The binder covers a surface of the Marinobacter protease complex subunit PrcB family protein made up of a helix, a neighboring strand and nearby loops. The patch mixes charged side chains, exposed backbone and a few hydrophobic groups.

Target sequence, which may be one domain of the protein: MIHWLRVKGLTASILVIATTLTACAGSRDQGAADGPTARQVTAASQCGFTEPGLLYMDSRQRLEEVTGARGMNLTAMEDHDFTNEHLLLVAAGRKPTGGYGVALDSSRLEGGVLKLTMTLRTPSPDQMVTQALTSPCAVVAVIAEGWETVHVTGPGLPDLSLER

Starting minibinder, 85 residues: SDEEKIEELLERVRESLENGEDPEEVIKDFRERLKEIWDEAKDKEEARKIFFKEFAKYREFIQKKLTQEQFLKFLDVITAIVLNQ

Predicted structure:
Amino acid sequence: MIHWLRVKGLTASILVIATTLTACAGSRDQGAADGPTARQVTAASQCGFTEPGLLYMDSRQRLEEVTGARGMNLTAMEDHDFTNEHLLLVAAGRKPTGGYGVALDSSRLEGGVLKLTMTLRTPSPDQMVTQALTSPCAVVAVIAEGWETVHVTGPGLPDLSLER
Amino acid sequence: SDEEKIEELLERVRESLENGEDPEEVIKDFRERLKEIWDEAKDKEEARKIFFKEFAKYREFIQKKLTQEQFLKFLDVITAIVLNQ
């Protein structure tokens, strides 16, 4: 009874921590709701794409080629282990201001198709935004095996697909 | 060789921009010639590695000669042909 009550107190603290994580609306780098087939690694406001699109990276060499070509600061991915997870960059294209963001909502694997549901957040009418062109994207870690095609759908994004 | 073709293509871009040719026409010509190289390449993975090795030599010059929007269009050509093939 006494030891059981102490464990309950610790679990209540864990629930409070989980609540505060859901209150962090500005960043979705590591989502607890991410499925076993995908998780968001990071998001950025300047990814260097003029159009919506996908970029698939299955190795550190390819990641380095992408970052060199685009001048991207992708510190969150410098230690990525490509053994079981590869990287997918999901670009929203050029936006007229800051305040846009790309986020992973869910993922599932169906018949060799990796399906990602993602959202492009738009600035609210009351939001103060940077008065400069942006190119928002998200980087998603995806399961390395079991699919040949990835489909990205969701609010604010065109349907995007890539075959490997 | 693919290295010679890629170097010649990037040198052509550098020379065209140095000579003040219209950047939109330079990017269009680059797209057409890069696509020809990629369609003929037997080993696209090796061609990709060669491309980025050579591109590193030209990137700063090309970037300085283009507006930010034009440089992003140039990178989009590379993405469409070199990275997504």

All structures and binding effects here are predicted by computation, and none is an experimental result.

Binder helix 3 lies against the target helix, near R62, E65, G68 and A69. Binder helix 4 meets target R70, the loop carrying G48 and T50, strand residue L55 and loop residue R94. Each variant is compared with its parent, the best design so far.

## Variant 1: L75E

L75E is predicted to be deleterious. In the parent, this helix 4 leucine rests against target A69 and R70, and its backbone hydrogen bonds to R70. With glutamate, the binder has no reliable placement. The nearby arginine might attract an acid, but partly burying a charge probably costs more than it returns.

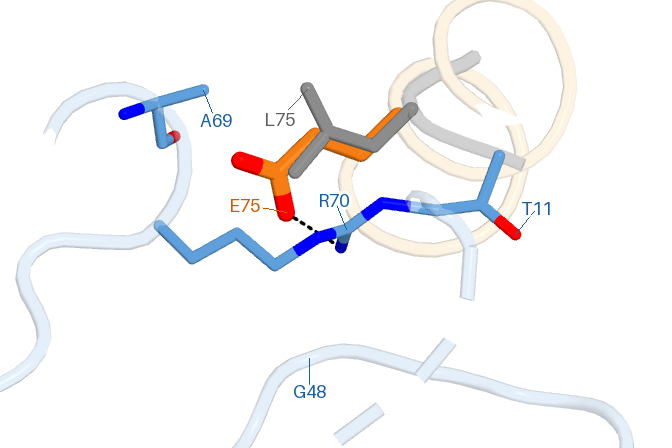
L75E, with the old side chain in gray, the new one in orange, and target T11, G48, A69 and R70 in blue. Only one of the repeated predictions is pictured each time, with dashes for its possible hydrogen bonds; the text follows the consensus of the predictions, so the two can differ.

## Variant 2: R59W

With R59W, the modelled interface deteriorates. Binder R59 reaches from helix 3 to hydrogen bond with the backbone of target G68 and A69. Tryptophan leaves the pose uncertain, plausibly because a rigid ring cannot reach those backbone groups as a flexible, charged chain does.

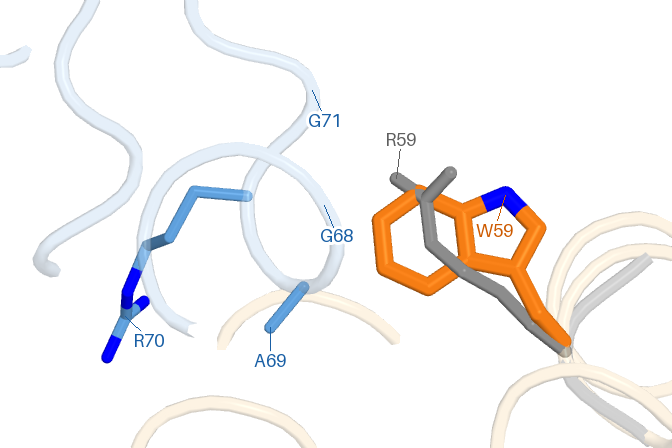
R59W laid onto the parent's pose, with target G68, A69, R70 and G71.

## Variant 3: R48Q

The calculation disfavors R48Q. On helix 3, binder R48 forms a salt bridge with target E65 while sitting close to the like charge of target R62. Glutamine removes both the attraction and the repulsion, and no dependable pose emerges, suggesting that the attraction matters more.

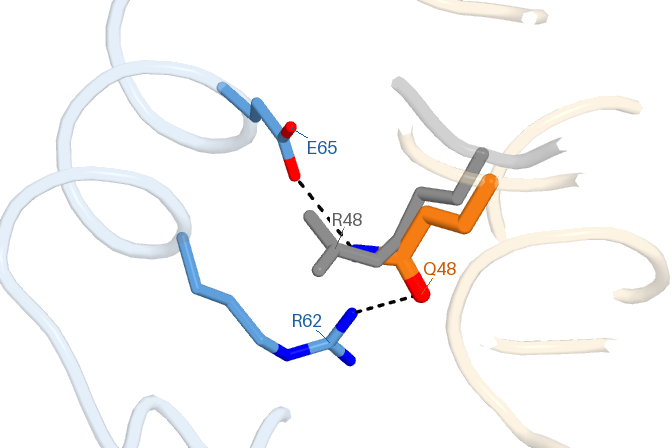
R48Q beside target R62 and E65.

## Variant 4: L72N

L72N greatly improves the modelled interface. The helix 4 leucine touches target G48 and T50, whereas asparagine keeps only G48. Binder L75 also loses contact with target A69, and binder L83 with target L55. These losses do not explain the gain, though a polar side chain may suit the loop's exposed backbone better. L72N is carried forward.

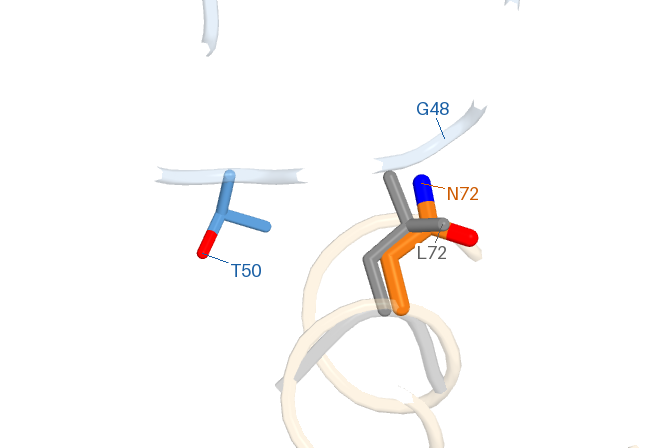
L72N beside target G48 and T50.

## Variant 5: R48D

R48D is predicted to be strongly deleterious. The parent's arginine lies against target E65 and pairs with its charge, while the aspartate variant cannot be placed with confidence. An acid could in principle pair with target R62, but this short one more likely suffers from repulsion by E65.

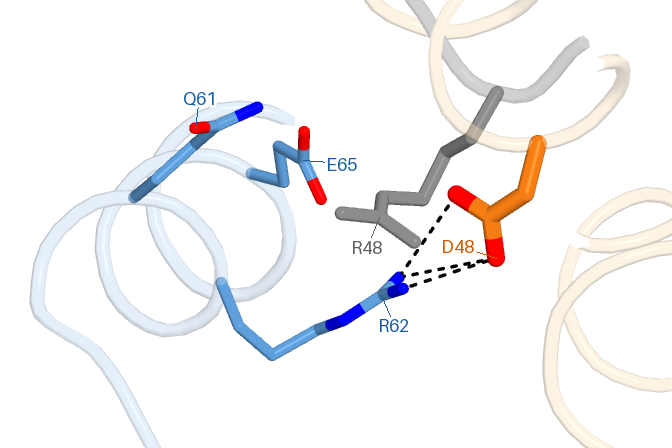
R48D with target Q61, R62 and E65.

## Variant 6: R59K+E60D

R59K+E60D is favored by the calculation. At binder position 59, a hydrogen bond to the backbone of target A69 gives way to packing against that residue. Its helix 3 neighbor at position 60 makes no persistent target contact as either acid.

Elsewhere, binder L75 regains target A69 as binder F52 loses it, and binder N84 drops its hydrogen bond to the backbone of target L54. Lysine keeps the charge and flexibility that tryptophan lacks, but neither swap can be credited alone. Both join L72N in the parent.

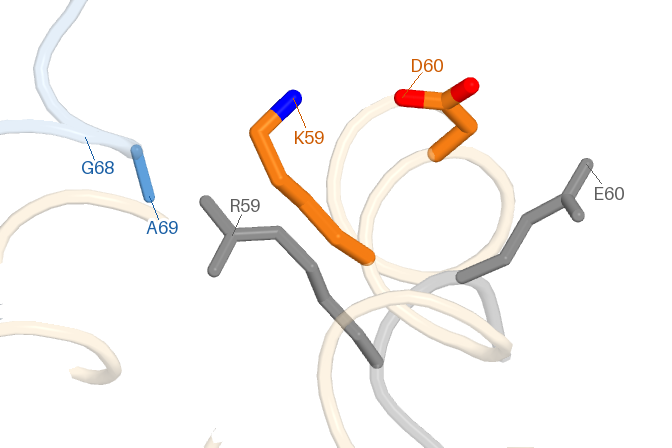
R59K+E60D with target G68 and A69.

## Variant 7: F52R+L83R

The modelled interface deteriorates sharply with F52R+L83R. Binder F52, on helix 3, leans on target E65. Binder L83, on helix 4, contacts target E65 and V66, and its backbone hydrogen bonds to R62. The variant has no trustworthy pose. Arginines may disrupt nonpolar packing and add positive charge too near target R62, although their separate effects are unknown.

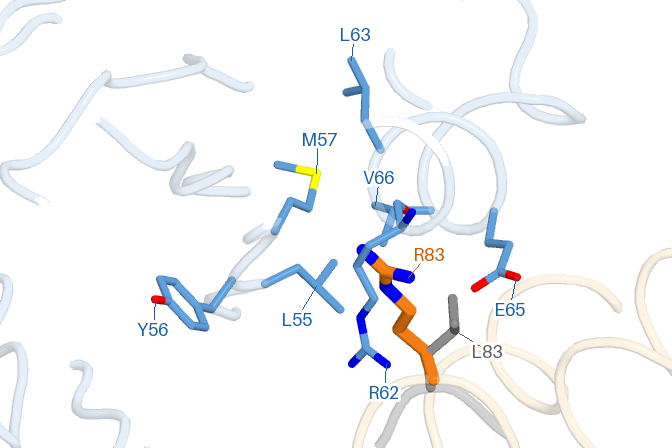
L83R laid onto the parent's pose, with target L55, Y56, M57, R62, L63, E65 and V66.

## Variant 8: D76H

D76H is strongly disfavored by the calculation. From helix 4, binder D76 hydrogen bonds to the backbone and side chain of target T50, rests against it, and forms a salt bridge with target R70. Histidine leaves the placement unresolved. A larger, mostly neutral ring probably cannot link the target's loop and helix as the compact carboxylate does.

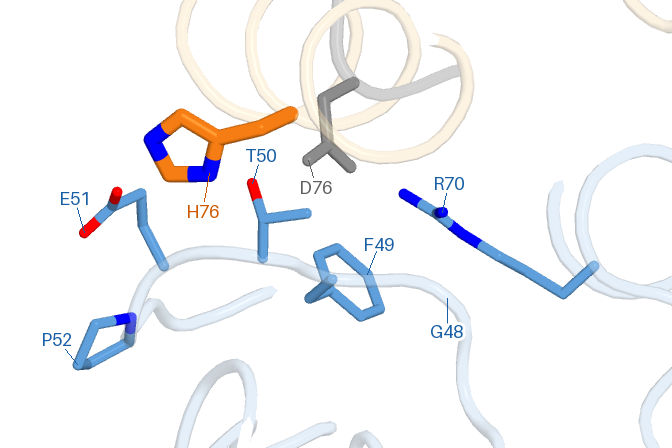
D76H with target G48, F49, T50, E51, P52 and R70.

## Variant 9: F52L

F52L is predicted to be highly beneficial. Leucine sits against target E65 just as phenylalanine does, and the contacts change elsewhere. Binder K59 gains hydrogen bonds to the backbone of target G68 and A69, and binder N84 recovers its bond to the backbone of target L54, while binder L75 loses target A69. The smaller hydrophobic side chain may let helix 3 settle into a better position for these polar contacts. F52L is carried forward.

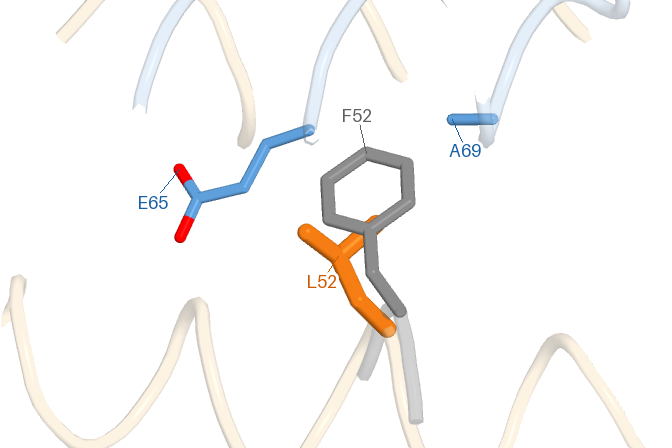
F52L beside target E65 and A69.

## Variant 10: L75Y+D76Q

With L75Y+D76Q, the modelled interface deteriorates severely. Both parent residues engage target R70, and binder D76 also holds target T50. No convincing pose is found for the variant. Glutamine lacks the charge for a salt bridge and tyrosine may crowd R70, so either swap could be responsible.

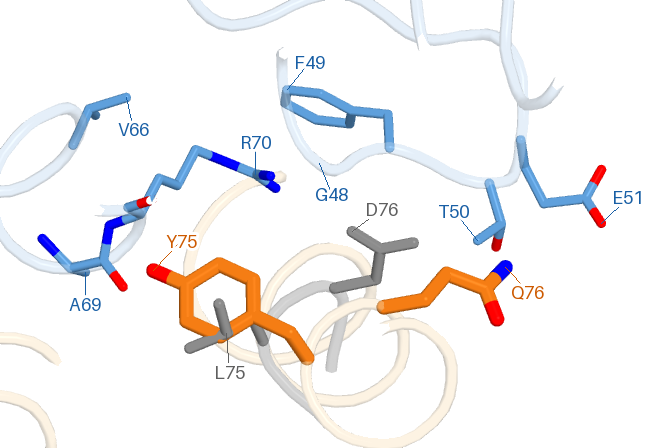
L75Y+D76Q with target G48, F49, T50, E51, V66, A69 and R70.

## Variant 11: R48H+D76T

The calculation heavily disfavors R48H+D76T. The swaps remove the binder's charged partners for target E65 and R70, and the pose becomes uncertain. Threonine can hydrogen bond, but its hydroxyl is probably a poor substitute for a carboxylate between target T50 and R70. The share due to histidine cannot be separated.

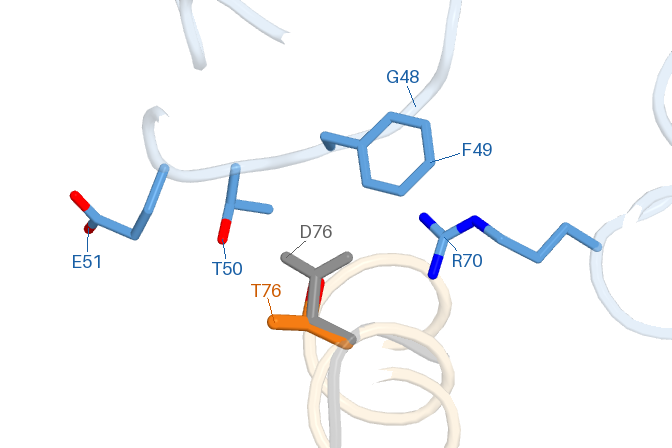
D76T laid onto the parent's pose, with target G48, F49, T50, E51 and R70.

## Variant 12: R48Q+N72L

R48Q+N72L is predicted to be very deleterious. Binder Q48 hydrogen bonds to target R62 and E65 in place of the salt bridge, and L72 touches target G48 as asparagine does. Binder K73 gains contact with target T50, binder D76 with target F49, and binder N84 with the backbone of target Y56.

The added contacts do not account for the outcome. It does agree with variants 3 and 4, where single swaps favor arginine over glutamine at position 48 and asparagine over leucine at 72.

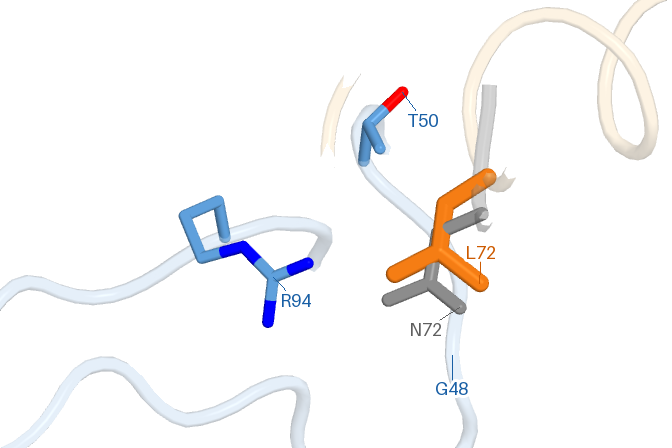
N72L with target G48, T50 and R94.

## Variant 13: D76I

D76I makes the modelled interface deteriorate markedly. An isoleucine side chain can supply neither the hydrogen bonds to target T50 nor the salt bridge to target R70, and the binder is no longer reliably positioned. It likely covers these polar groups without satisfying them.

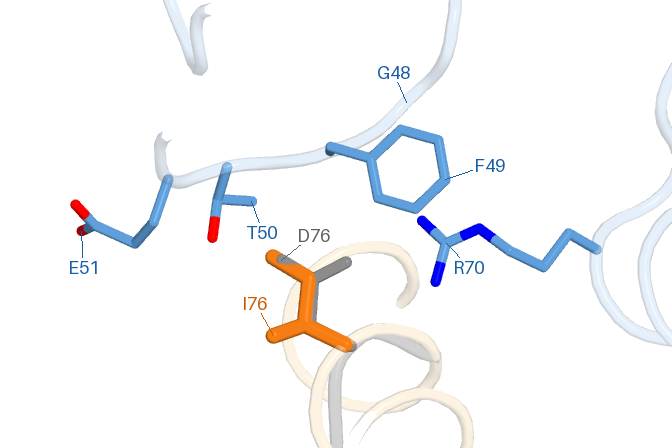
D76I laid onto the parent's pose, with target G48, F49, T50, E51 and R70.

## Variant 14: T79D

T79D is heavily disfavored by the calculation. Binder T79, on helix 4, touches target L55 and hydrogen bonds to target R70, a mixed setting suited to threonine's methyl and hydroxyl groups. Aspartate gives no clear pose. Its charge may be unwelcome next to that leucine and only a turn from binder D76.

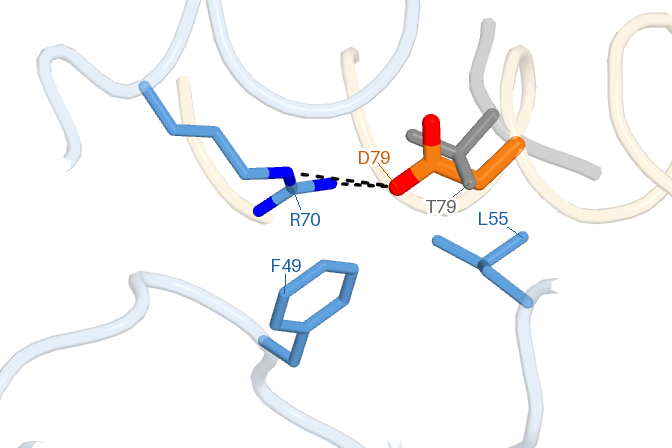
T79D with target F49, L55 and R70.

## Variant 15: D76F+T79L

D76F+T79L is predicted to be severely deleterious. The parent's small polar residues bond to target T50 and R70, and with larger hydrophobic ones the placement is doubtful. Leucine might suit target L55, but its own effect is hidden because the aspartate is lost at the same time.

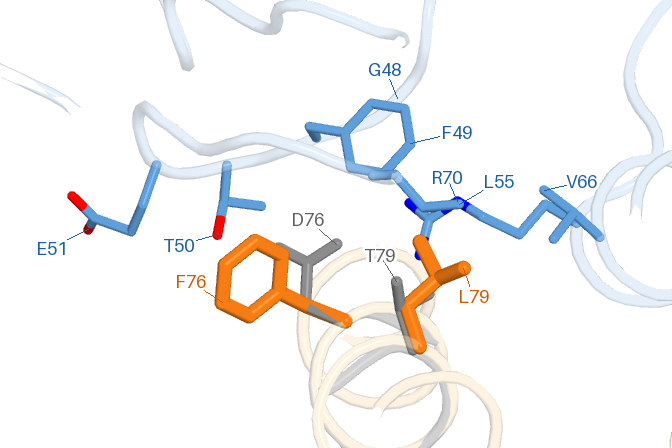
D76F+T79L laid onto the parent's pose, with target G48, F49, T50, E51, L55, V66 and R70.

## Variant 16: R48E+D76Q

The modelled interface deteriorates greatly with R48E+D76Q. Glutamate puts a negative charge where the parent pairs with target E65, and glutamine removes the charge facing target R70. The complex cannot be modelled with confidence. This fits the single swaps at these positions, without showing which loss dominates.

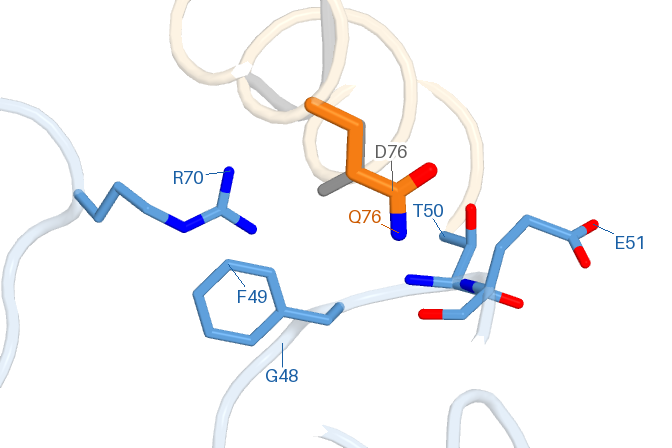
D76Q laid onto the parent's pose, with target G48, F49, T50, E51 and R70.

## Variant 17: N72S

N72S is predicted to be roughly neutral. Asparagine rests on target G48, while serine only grazes target G48, T50, R70 and R94. Since so little contact does about as well, the gain in variant 4 may owe more to removing leucine than to any particular asparagine interaction. The parent keeps N72.

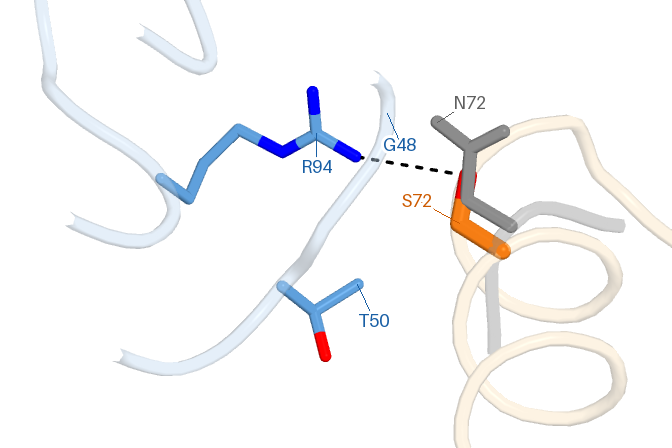
N72S with target G48, T50 and R94.

## The resulting design

The best design carries F52L+R59K+E60D+L72N. The calculation strongly favors it over the start, and its interface is predicted with confidence.

Final sequence: SDEEKIEELLERVRESLENGEDPEEVIKDFRERLKEIWDEAKDKEEARKIFLKEFAKYKDFIQKKLTQEQFNKFLDVITAIVLNQ

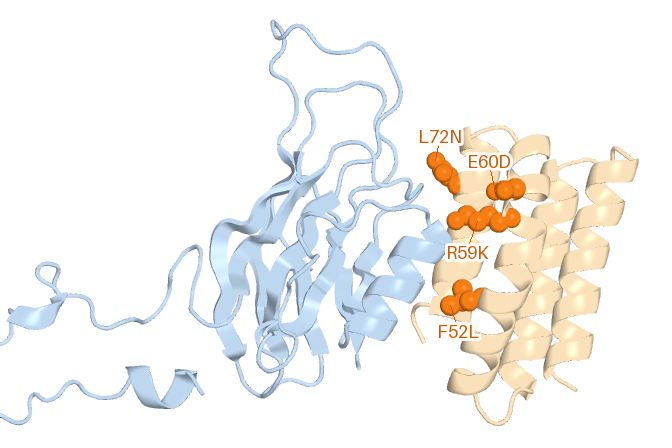
The whole final complex, with the target in pale blue, the binder in pale orange and side chains that differ from the start as orange spheres.

## What this target wants

The predictions favor a polar center built around target T50 and R70. Aspartate at binder position 76 links the two, and every variant replacing it fares far worse, whether the substitute is polar, aliphatic or aromatic. Binder L75 and T79 also engage R70, and an acid is disfavored at either position.

Along the target helix, the predictions favor arginine at binder position 48 to pair with target E65, and leucine over phenylalanine at 52. Position 59 appears to need a flexible, positive hydrogen bond donor, such as lysine, for the backbone of target G68 and A69. Near target G48, binder position 72 does best with a small polar residue, asparagine or serine.

Binder E69 pairs with target R94, binder L83 rests on target V66, and binder N84 bonds to the backbone of target L54, though no single swap tests these. The predictions argue against neutralizing or reversing the charge at binder position 48, placing tryptophan at 59 or leucine at 72, putting arginines at 52 and 83 together, and giving up the aspartate at 76.